Substitutions in an antibody Fv against a carrier domain-containing protein

Our target was a carrier domain-containing protein from Actinomycetes.

Its sequence was: MNESIVQTLSRLWEEALGEPVTDIDADFFDLGGDSLMALTIATRAIDAGLPMPRSGVLRRSTVRQLAEAVEKPELFEEV

The starting antibody Fv was: VH: EVQLVQSGAEVKKPGESLKISCKGSGYTFTKYYIGWVRQMPGKGLEWMGDIDLQYSVTTYSEKFKVQVTISADKSISTAYLQWSSLKASDTAMYYCARSDAFGSGDLIQALDYWGQGTLVTVSS VL: DIVMTQTPLSLSVTPGQPASISCRSSQSLDLPFIETNLHWYLQKPGQSPQLLIYKVSNRASGVPDRFSGSGSGTDFTLKISRVEAEDVGVYYCSQLIIDTGTFGQGTKVEIK

Structure prediction before any mutation:
Amino acid sequence: MNESIVQTLSRLWEEALGEPVTDIDADFFDLGGDSLMALTIATRAIDAGLPMPRSGVLRRSTVRQLAEAVEKPELFEEV
Amino acid sequence: EVQLVQSGAEVKKPGESLKISCKGSGYTFTKYYIGWVRQMPGKGLEWMGDIDLQYSVTTYSEKFKVQVTISADKSISTAYLQWSSLKASDTAMYYCARSDAFGSGDLIQALDYWGQGTLVTVSS
Amino acid sequence: DIVMTQTPLSLSVTPGQPASISCRSSQSLDLPFIETNLHWYLQKPGQSPQLLIYKVSNRASGVPDRFSGSGSGTDFTLKISRVEAEDVGVYYCSQLIIDTGTFGQGTKVEIK
Repeated sequence: MNESIVQTLSRLWEEALGEPVTDIDADFFDLGGDSLMALTIATRAIDAGLPMPRSGVLRRSTVRQLAEAVEKPELFEEV
Repeated sequence: EVQLVQSGAEVKKPGESLKISCKGSGYTFTKYYIGWVRQMPGKGLEWMGDIDLQYSVTTYSEKFKVQVTISADKSISTAYLQWSSLKASDTAMYYCARSDAFGSGDLIQALDYWGQGTLVTVSS
Repeated sequence: DIVMTQTPLSLSVTPGQPASISCRSSQSLDLPFIETNLHWYLQKPGQSPQLLIYKVSNRASGVPDRFSGSGSGTDFTLKISRVEAEDVGVYYCSQLIIDTGTFGQGTKVEIK
């Protein structure tokens, strides 16, 4: 797990939710996130050099899962 | 230079299946989205869904997600819209369109190039 | 689900006069740290739609400068400073940024 990716995504989570992220396995939508926030995170992550589809947070909705998919892009693909 | 060429008009009966196509040329096909837009006779535009060709990820409007399947064959730069069982209410013009995206992180969902449309007529 | 509401739905304009079309979204389209993804399309009679304005105010390639877009939040406007015969057709606003992609109902512009 790349700690830099996790730190970046955790910051984006925190900025969207207005609360610290203490559990990188917590689901973004369970924390009160919505689809527009999820788009914002994905867009900002792409701007920060973390490649993902625009639906990245929708498809991988925890910091851990998304960080893994950034490193293994096949985790975004439909089979 | 950028072109989206759709398959020809279709005349079908209710209950038949159909797969229409949209072939992109003049650009790197897999770097963009292809969206599908319905226009019923005399009506406005309705977004049906799209496919992210970089990641092979589809997104559907709630209205259409159980009615159609969006797919692609990247080897021939072609996207598809498919029905398993057509209804008379599916009679419409169907457009494909390319969504512009920037690799520098500026996500734009403007439909910048459009196909010529495929008229689908479903009648007994 | 974001609903896009256009007013008026029909507009009859004397050639050379200005026209203005309003688009209102059911919720704000402003997102932190990203540009507002509100776009305008024109469908001329018998043609496919074409992109006119992207991200509120940017003219697409080849679009004359008599077309301008503005707005923020929930309220957006397309203006044509002097309507010409070639401008007839149906104008649509849209947002297509996530699973809730939607178009407004369209505004038909015709010459009086």

Nothing here was measured; the structures and the effects on binding were all computed predictions.

The first variant changed Y to F at heavy position 55 and T to I at heavy position 58, counting sequentially along each chain. Binding to the target probably improved. Heavy Y55 had hydrogen-bonded to the backbone of target M52 and rested against M52, P53 and F76. Phenylalanine gave up that bond but also reached target P51 and P73, a nonpolar patch that plausibly suited a ring without a hydroxyl. Heavy I58 lost the threonine's hydrogen bonds to target E78. Neither substitution could be credited alone, and both went into the template, our best design so far.

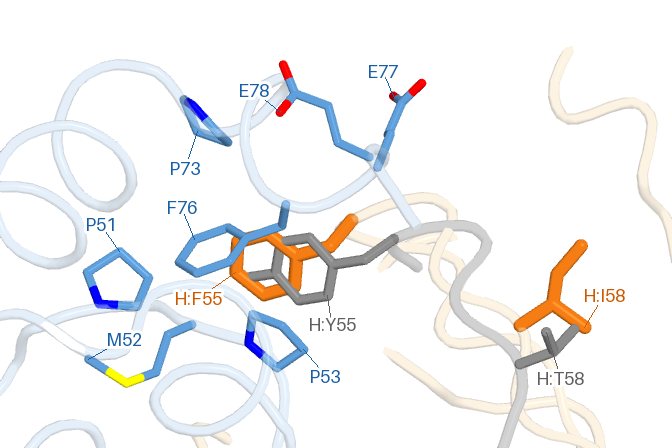
Heavy Y to F at 55 and T to I at 58 near target P51, M52, P53, P73, F76 and E78, with old side chains gray, new ones orange and target residues blue. Each close-up shows one of several predicted models, with close polar atoms joined by dashes; some don't hold up in repeat predictions, and the text doesn't count them.

Changing V to I at heavy position 57 and T to D at heavy position 59 likely disfavored complex formation. Heavy V57 had touched target P53, R59 and F76, and the larger isoleucine lost F76. Heavy T59 had only grazed target R54, and the aspartate found no lasting partner despite that nearby positive charge.

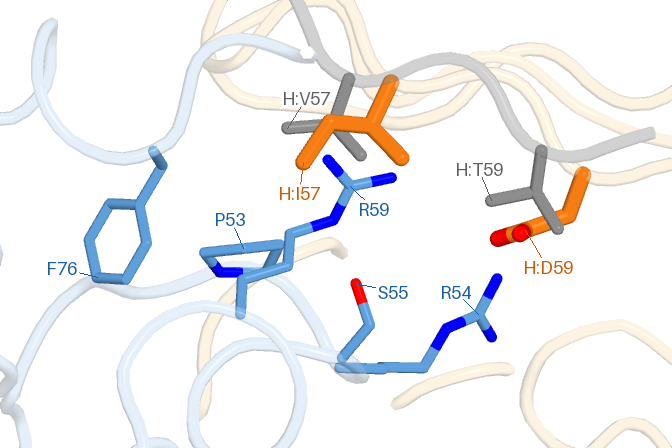
Heavy V to I at 57 and T to D at 59, with target P53, R54, S55, R59 and F76.

The next variant combined F to Y at heavy position 55, F to L at heavy 102, L to A at heavy 107 and T to L at light 100. It showed reduced predicted binding. Tyrosine recovered its bond to target M52 but lost P51, P73 and F76, again suggesting that covering this patch was worth more than the bond. Heavy L102 gained contact with target L39 and R54, while the other two positions made no stable contact before or after.

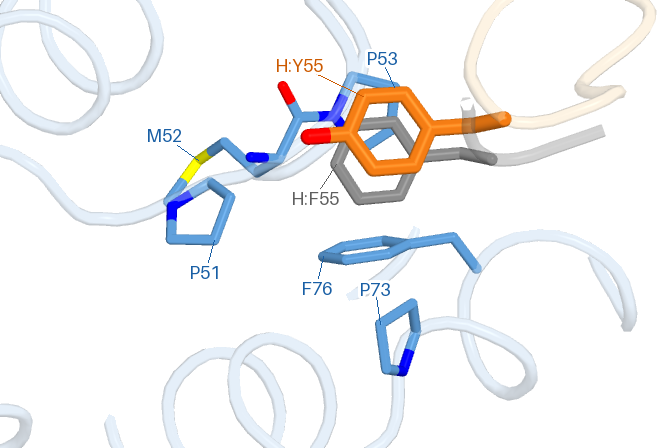
Heavy F to Y at 55, with target P51, M52, P53, P73 and F76.

A single substitution, L to D at light position 31, was then compared with the template, and its predicted binding was judged better. In CDR-L1, leucine had leaned on target L36. Aspartate kept that contact and added a hydrogen bond to T40 on the same helix, whose hydroxyl offered a natural partner for a carboxylate. Elsewhere, heavy S99 and the backbone of heavy D100 gained hydrogen bonds to target R54, and heavy L107 settled against it. This variant became the template.

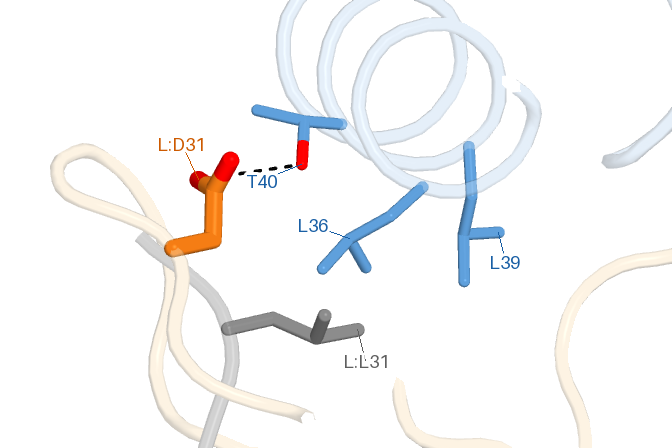
Light L to D at 31, with target L36, L39 and T40.

Carrying I to F at heavy position 108, the binder was predicted to bind much like the template. This CDR-H3 isoleucine had only brushed target R54, and phenylalanine made no persistent contact, so there was apparently little to gain or lose. The template stayed as it was.

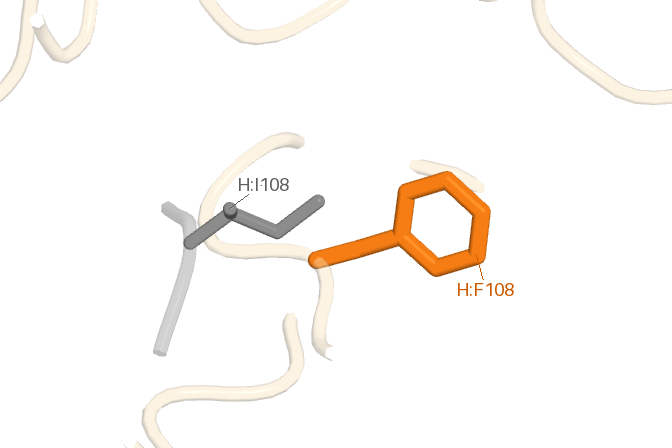
Heavy I to F at 108, with the old binder laid onto the new pose and no target residue close enough to draw.

With D to N at heavy position 52, F to Y at heavy 102, I to L at light 34 and I to V at light 98, the modelled association was far weaker than the template's. Heavy D52 had touched target P53, and heavy F102 had touched I46. Light I34 had lain against target T40 and T43, and light I98 against A38, L39, S55 and L58. Each substitution was chemically modest, yet the variant could not be placed reliably on the target, leaving the cause unresolved.

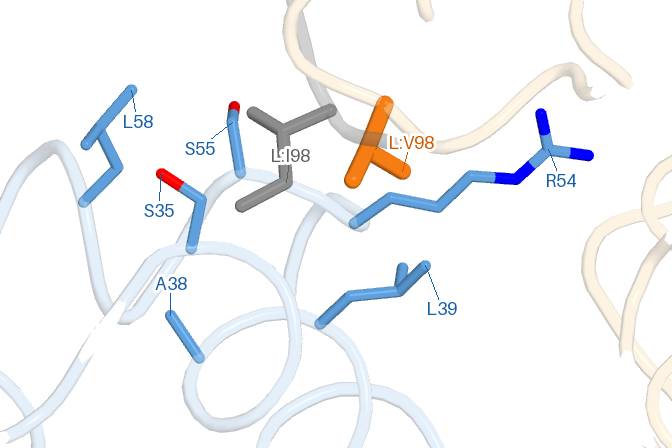
Light I to V at 98, laid onto the template's pose, with target A38, L39, R54, S55 and L58.

For the variant with I to Y at heavy position 108 and D to N at light position 31, binding probably stayed about the same. Asparagine kept the hydrogen bond to target T40 but lost L36, hinting that the bond mattered more than the charge. Heavy Y108 reached target T43, and target R54 gained contact with heavy F102 while losing its bonds to heavy S99 and D100. Neither substitution was kept.

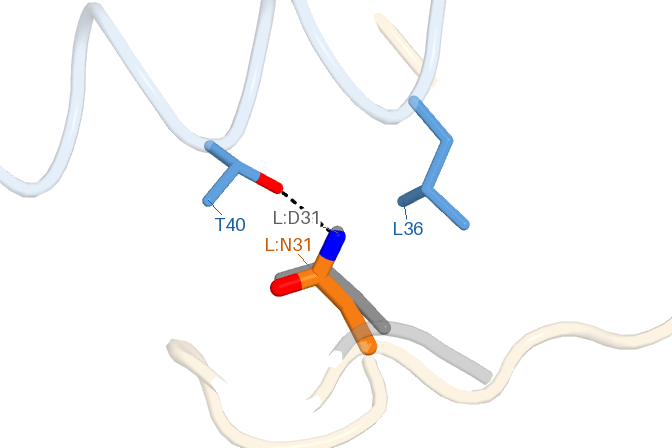
Light D to N at 31, with target L36 and T40.

Together, Y to W at heavy position 33, G to D at heavy 105, F to K at light 33 and I to T at light 98 likely disfavored complex formation severely. Heavy Y33 had lain along target R54 and bonded to its backbone, and light I98 had supplied broad nonpolar contact. Heavy G105 had sat near target D47, and light F33 against target E15, T40 and R44, so both new charges may have met like charges. Without a dependable model of the complex, that remained a guess.

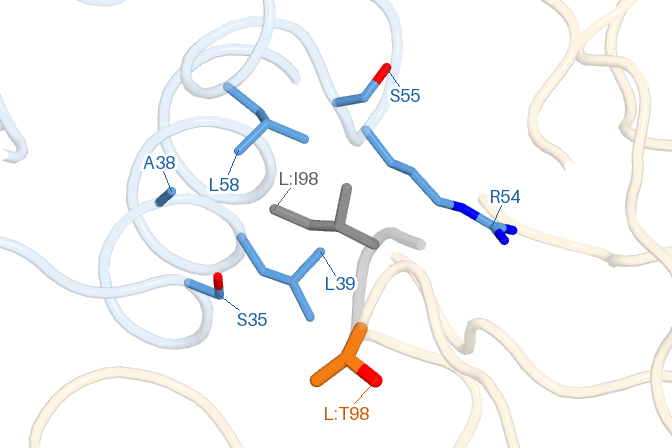
Light I to T at 98, laid onto the template's pose, with target A38, L39, R54, S55 and L58.

Another variant changed the heavy chain alone: Q to F at position 54, F to L at 55, S to K at 99 and L to I at 107. It showed greatly reduced predicted binding. Heavy Q54 had lacked a regular partner, but heavy F55 had covered the target's proline-rich patch, heavy S99 had bonded to target R54, and heavy L107 had touched target T43, I46 and R54. Lysine beside that arginine may have been unfavorable, though the pose was too uncertain to tell.

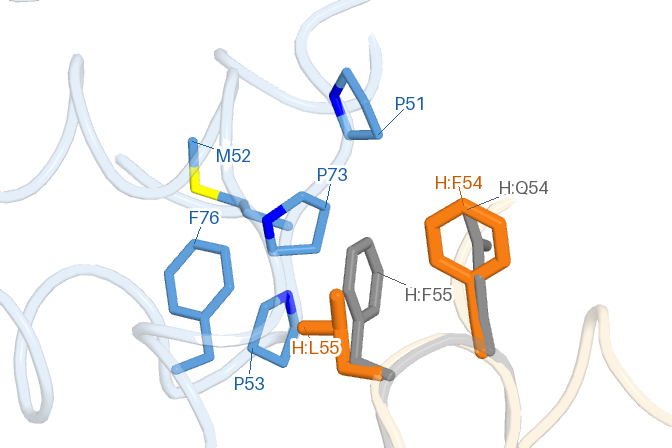
Heavy F to L at 55 and Q to F at 54, laid onto the template's pose, with target P51, M52, P53, P73 and F76.

Next came V to M at heavy position 57, Q to V at heavy 109, I to A at light 34 and I to L at light 98. Against the template, predicted binding was judged far worse. Heavy M57 kept valine's contacts and added target E77, and heavy V109 still touched target R54. The visible losses were in the light chain, where A34 let go of target T40 and T43, and L98 lost target A38 and L58 while gaining S35.

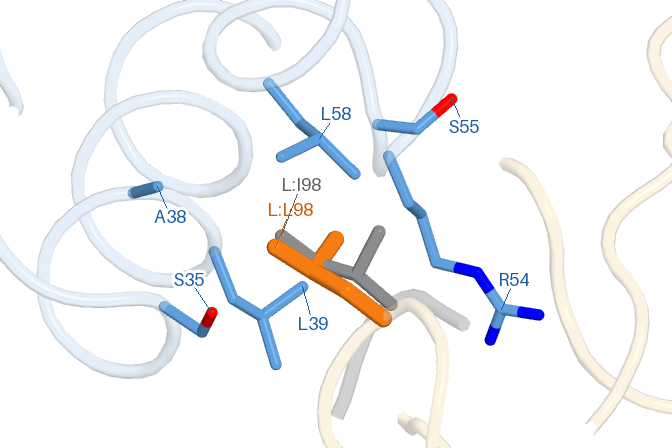
Light I to L at 98, with target S35, A38, L39, S55 and L58.

Carrying only I to A at light position 34, the binder was expected to bind worse than the template. Alanine scarcely reached target T40 and lost T43, suggesting that a methyl group was too short to span that helical turn. Target R54 also lost contacts with heavy D100 and L107, although heavy Q109 gained a hydrogen bond to target T43. The smaller decline implied that the previous variant's other substitutions had also cost something.

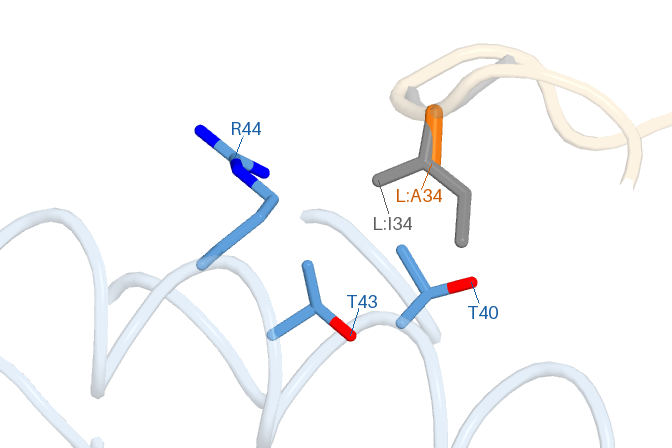
Light I to A at 34, with target T40, T43 and R44.

With D to I at heavy position 52, the predicted hold on the target was far weaker. The aspartate in CDR-H2 had sat against target P53, whereas isoleucine met L36 and L39 in a different binding pose. The aspartate may have supported the original arrangement, but its contact alone did not explain so large an effect.

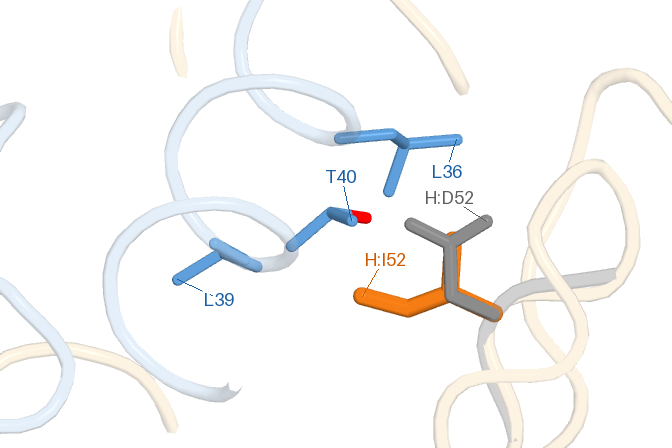
Heavy D to I at 52, with the old binder laid onto the new pose beside target L36, L39 and T40.

For the variant with S to G at heavy position 56, binding probably remained much the same. Removing the side chain loosened contact with target E77, while heavy Q109 picked up target L39. The serine's contact seemed dispensable, and the template was unchanged.

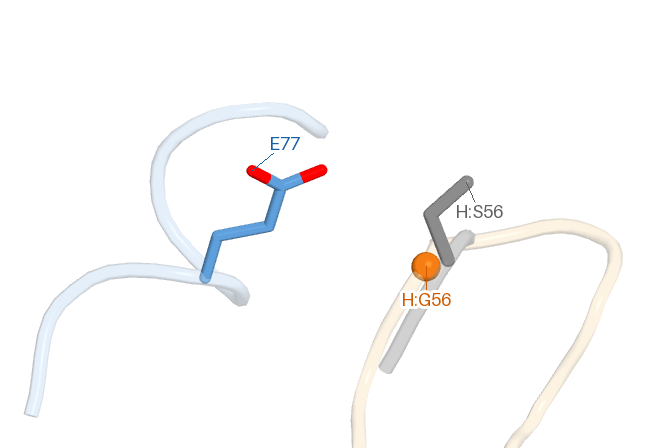
Heavy S to G at 56, with target E77.

Four heavy-chain substitutions, I to T at position 58, T to N at 59, D to P at 100 and I to F at 108, together likely favored complex formation. Heavy position 58 lost a backbone hydrogen bond to target R59, heavy N59 only skimmed target R54 and S55, and heavy P100 and F108 made no lasting contact. Target R54 exchanged partners, losing heavy S99, D100 and L107 but gaining a hydrogen bond from heavy Q109 and contact with light L96. Heavy Q109 also reached target L39. The benefit may therefore have been indirect, perhaps through a reshaped CDR-H3. All four entered the template.

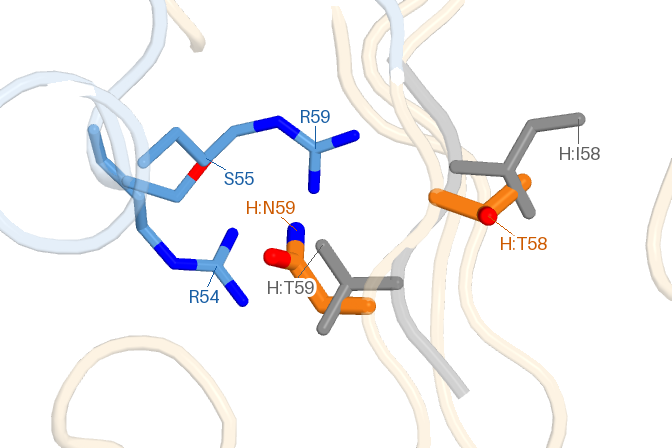
Heavy T to N at 59 and I to T at 58, with target R54, S55 and R59.

The variant with Y to G at heavy position 33 and F to A at light position 33 showed sharply reduced computed binding. Glycine lost both the packing and the hydrogen bond that tyrosine had made with target R54. Alanine lost target E15 and hardly reached T40 and R44. Contacts gained elsewhere apparently could not replace the two rings, though their separate shares were unknown.

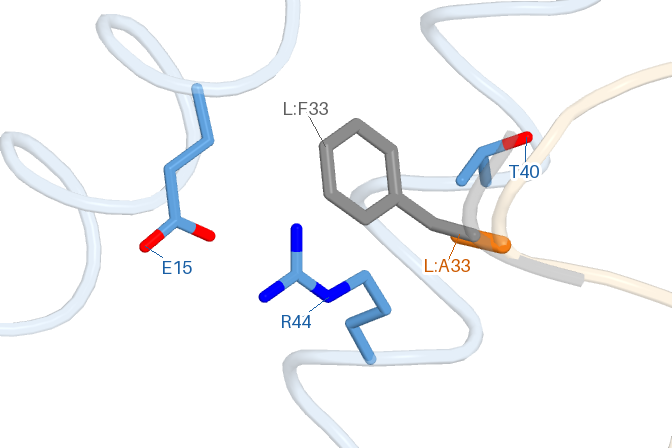
Light F to A at 33, with target E15, T40 and R44.

When D to T at heavy position 50 was set against the template, its predicted binding was judged far worse. Aspartate had formed a salt bridge with target R54, which neutral threonine could not supply. The arginine also lost heavy Q109 and light L96 and I98. New hydrogen bonds from heavy S99 and the backbone of heavy P100 did not compensate, suggesting that R54 needed a charged partner.

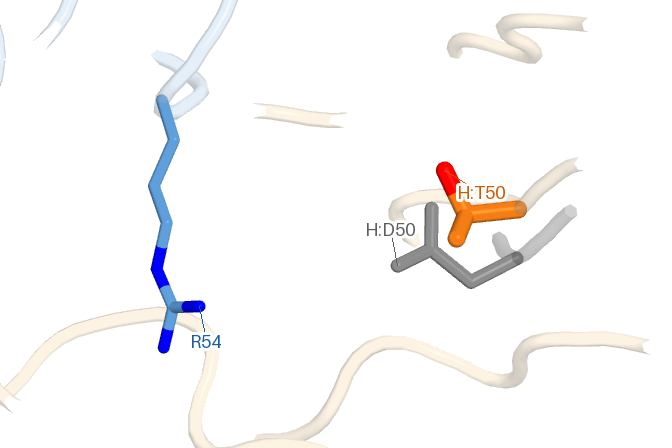
Heavy D to T at 50, with target R54.

Carrying D to G at light position 31, the binder was predicted to bind worse than the template. Glycine lost the hydrogen bond to target T40 and kept only faint contact with L36 and T40. Alongside leucine and asparagine, it supported the idea that this position benefited from a side chain able to bond to T40.

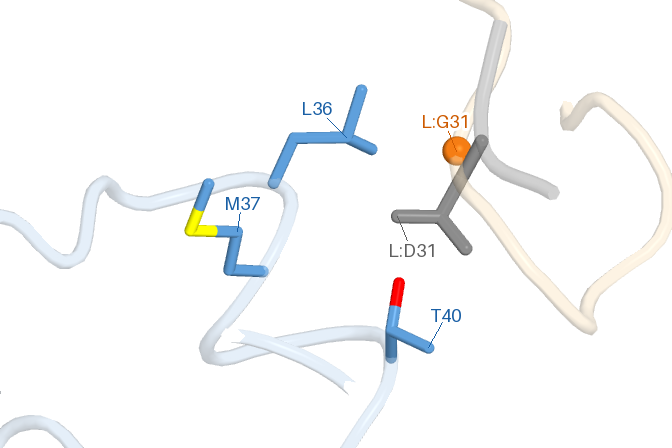
Light D to G at 31, with target L36, M37 and T40.

The best design overall thus carried heavy F55, N59, P100 and F108 and light D31, with heavy position 58 back at threonine. It was predicted to bind far better than the start, through a confidently modelled interface.

Its sequence was: VH: EVQLVQSGAEVKKPGESLKISCKGSGYTFTKYYIGWVRQMPGKGLEWMGDIDLQFSVTNYSEKFKVQVTISADKSISTAYLQWSSLKASDTAMYYCARSPAFGSGDLFQALDYWGQGTLVTVSS VL: DIVMTQTPLSLSVTPGQPASISCRSSQSLDDPFIETNLHWYLQKPGQSPQLLIYKVSNRASGVPDRFSGSGSGTDFTLKISRVEAEDVGVYYCSQLIIDTGTFGQGTKVEIK

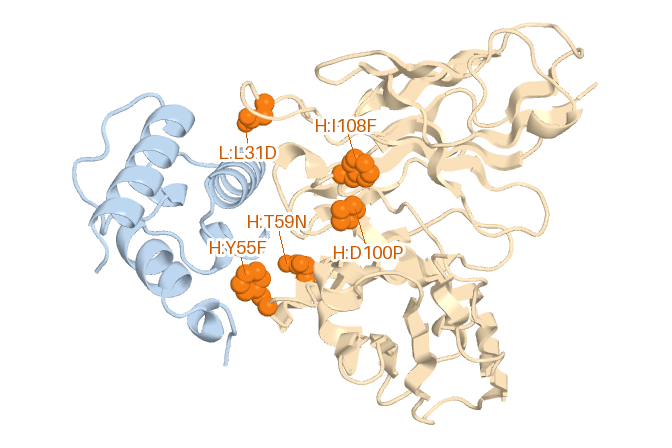
The final complex, with the target pale blue, the binder pale orange and side chains that differ from the start as orange spheres.

So what did this target want from a binder? The predictions favored surrounding target R54, with a carboxylate at heavy 50, tyrosine at heavy 33 and further hydrogen bonds from heavy Q109 and the backbone of light I98. At the nonpolar patch around target P53 and F76, they favored phenylalanine at heavy 55 and valine at heavy 57, with aspartate retained at heavy 52. Along the target helix from S35 to R44, they favored a small hydrogen-bonding side chain at light 31, an aromatic ring at light 33 and isoleucines at light 34 and 98.

Single substitutions supported the preferences at heavy 50 and 52 and light 31 and 34; the others rested on combined changes and modelled contacts. Heavy 56 and 108 tolerated what was tried. The predictions argued against removing the salt bridge, putting isoleucine at heavy 52, trimming the side chains that lay along the helix, or assuming that several conservative substitutions would be harmless together.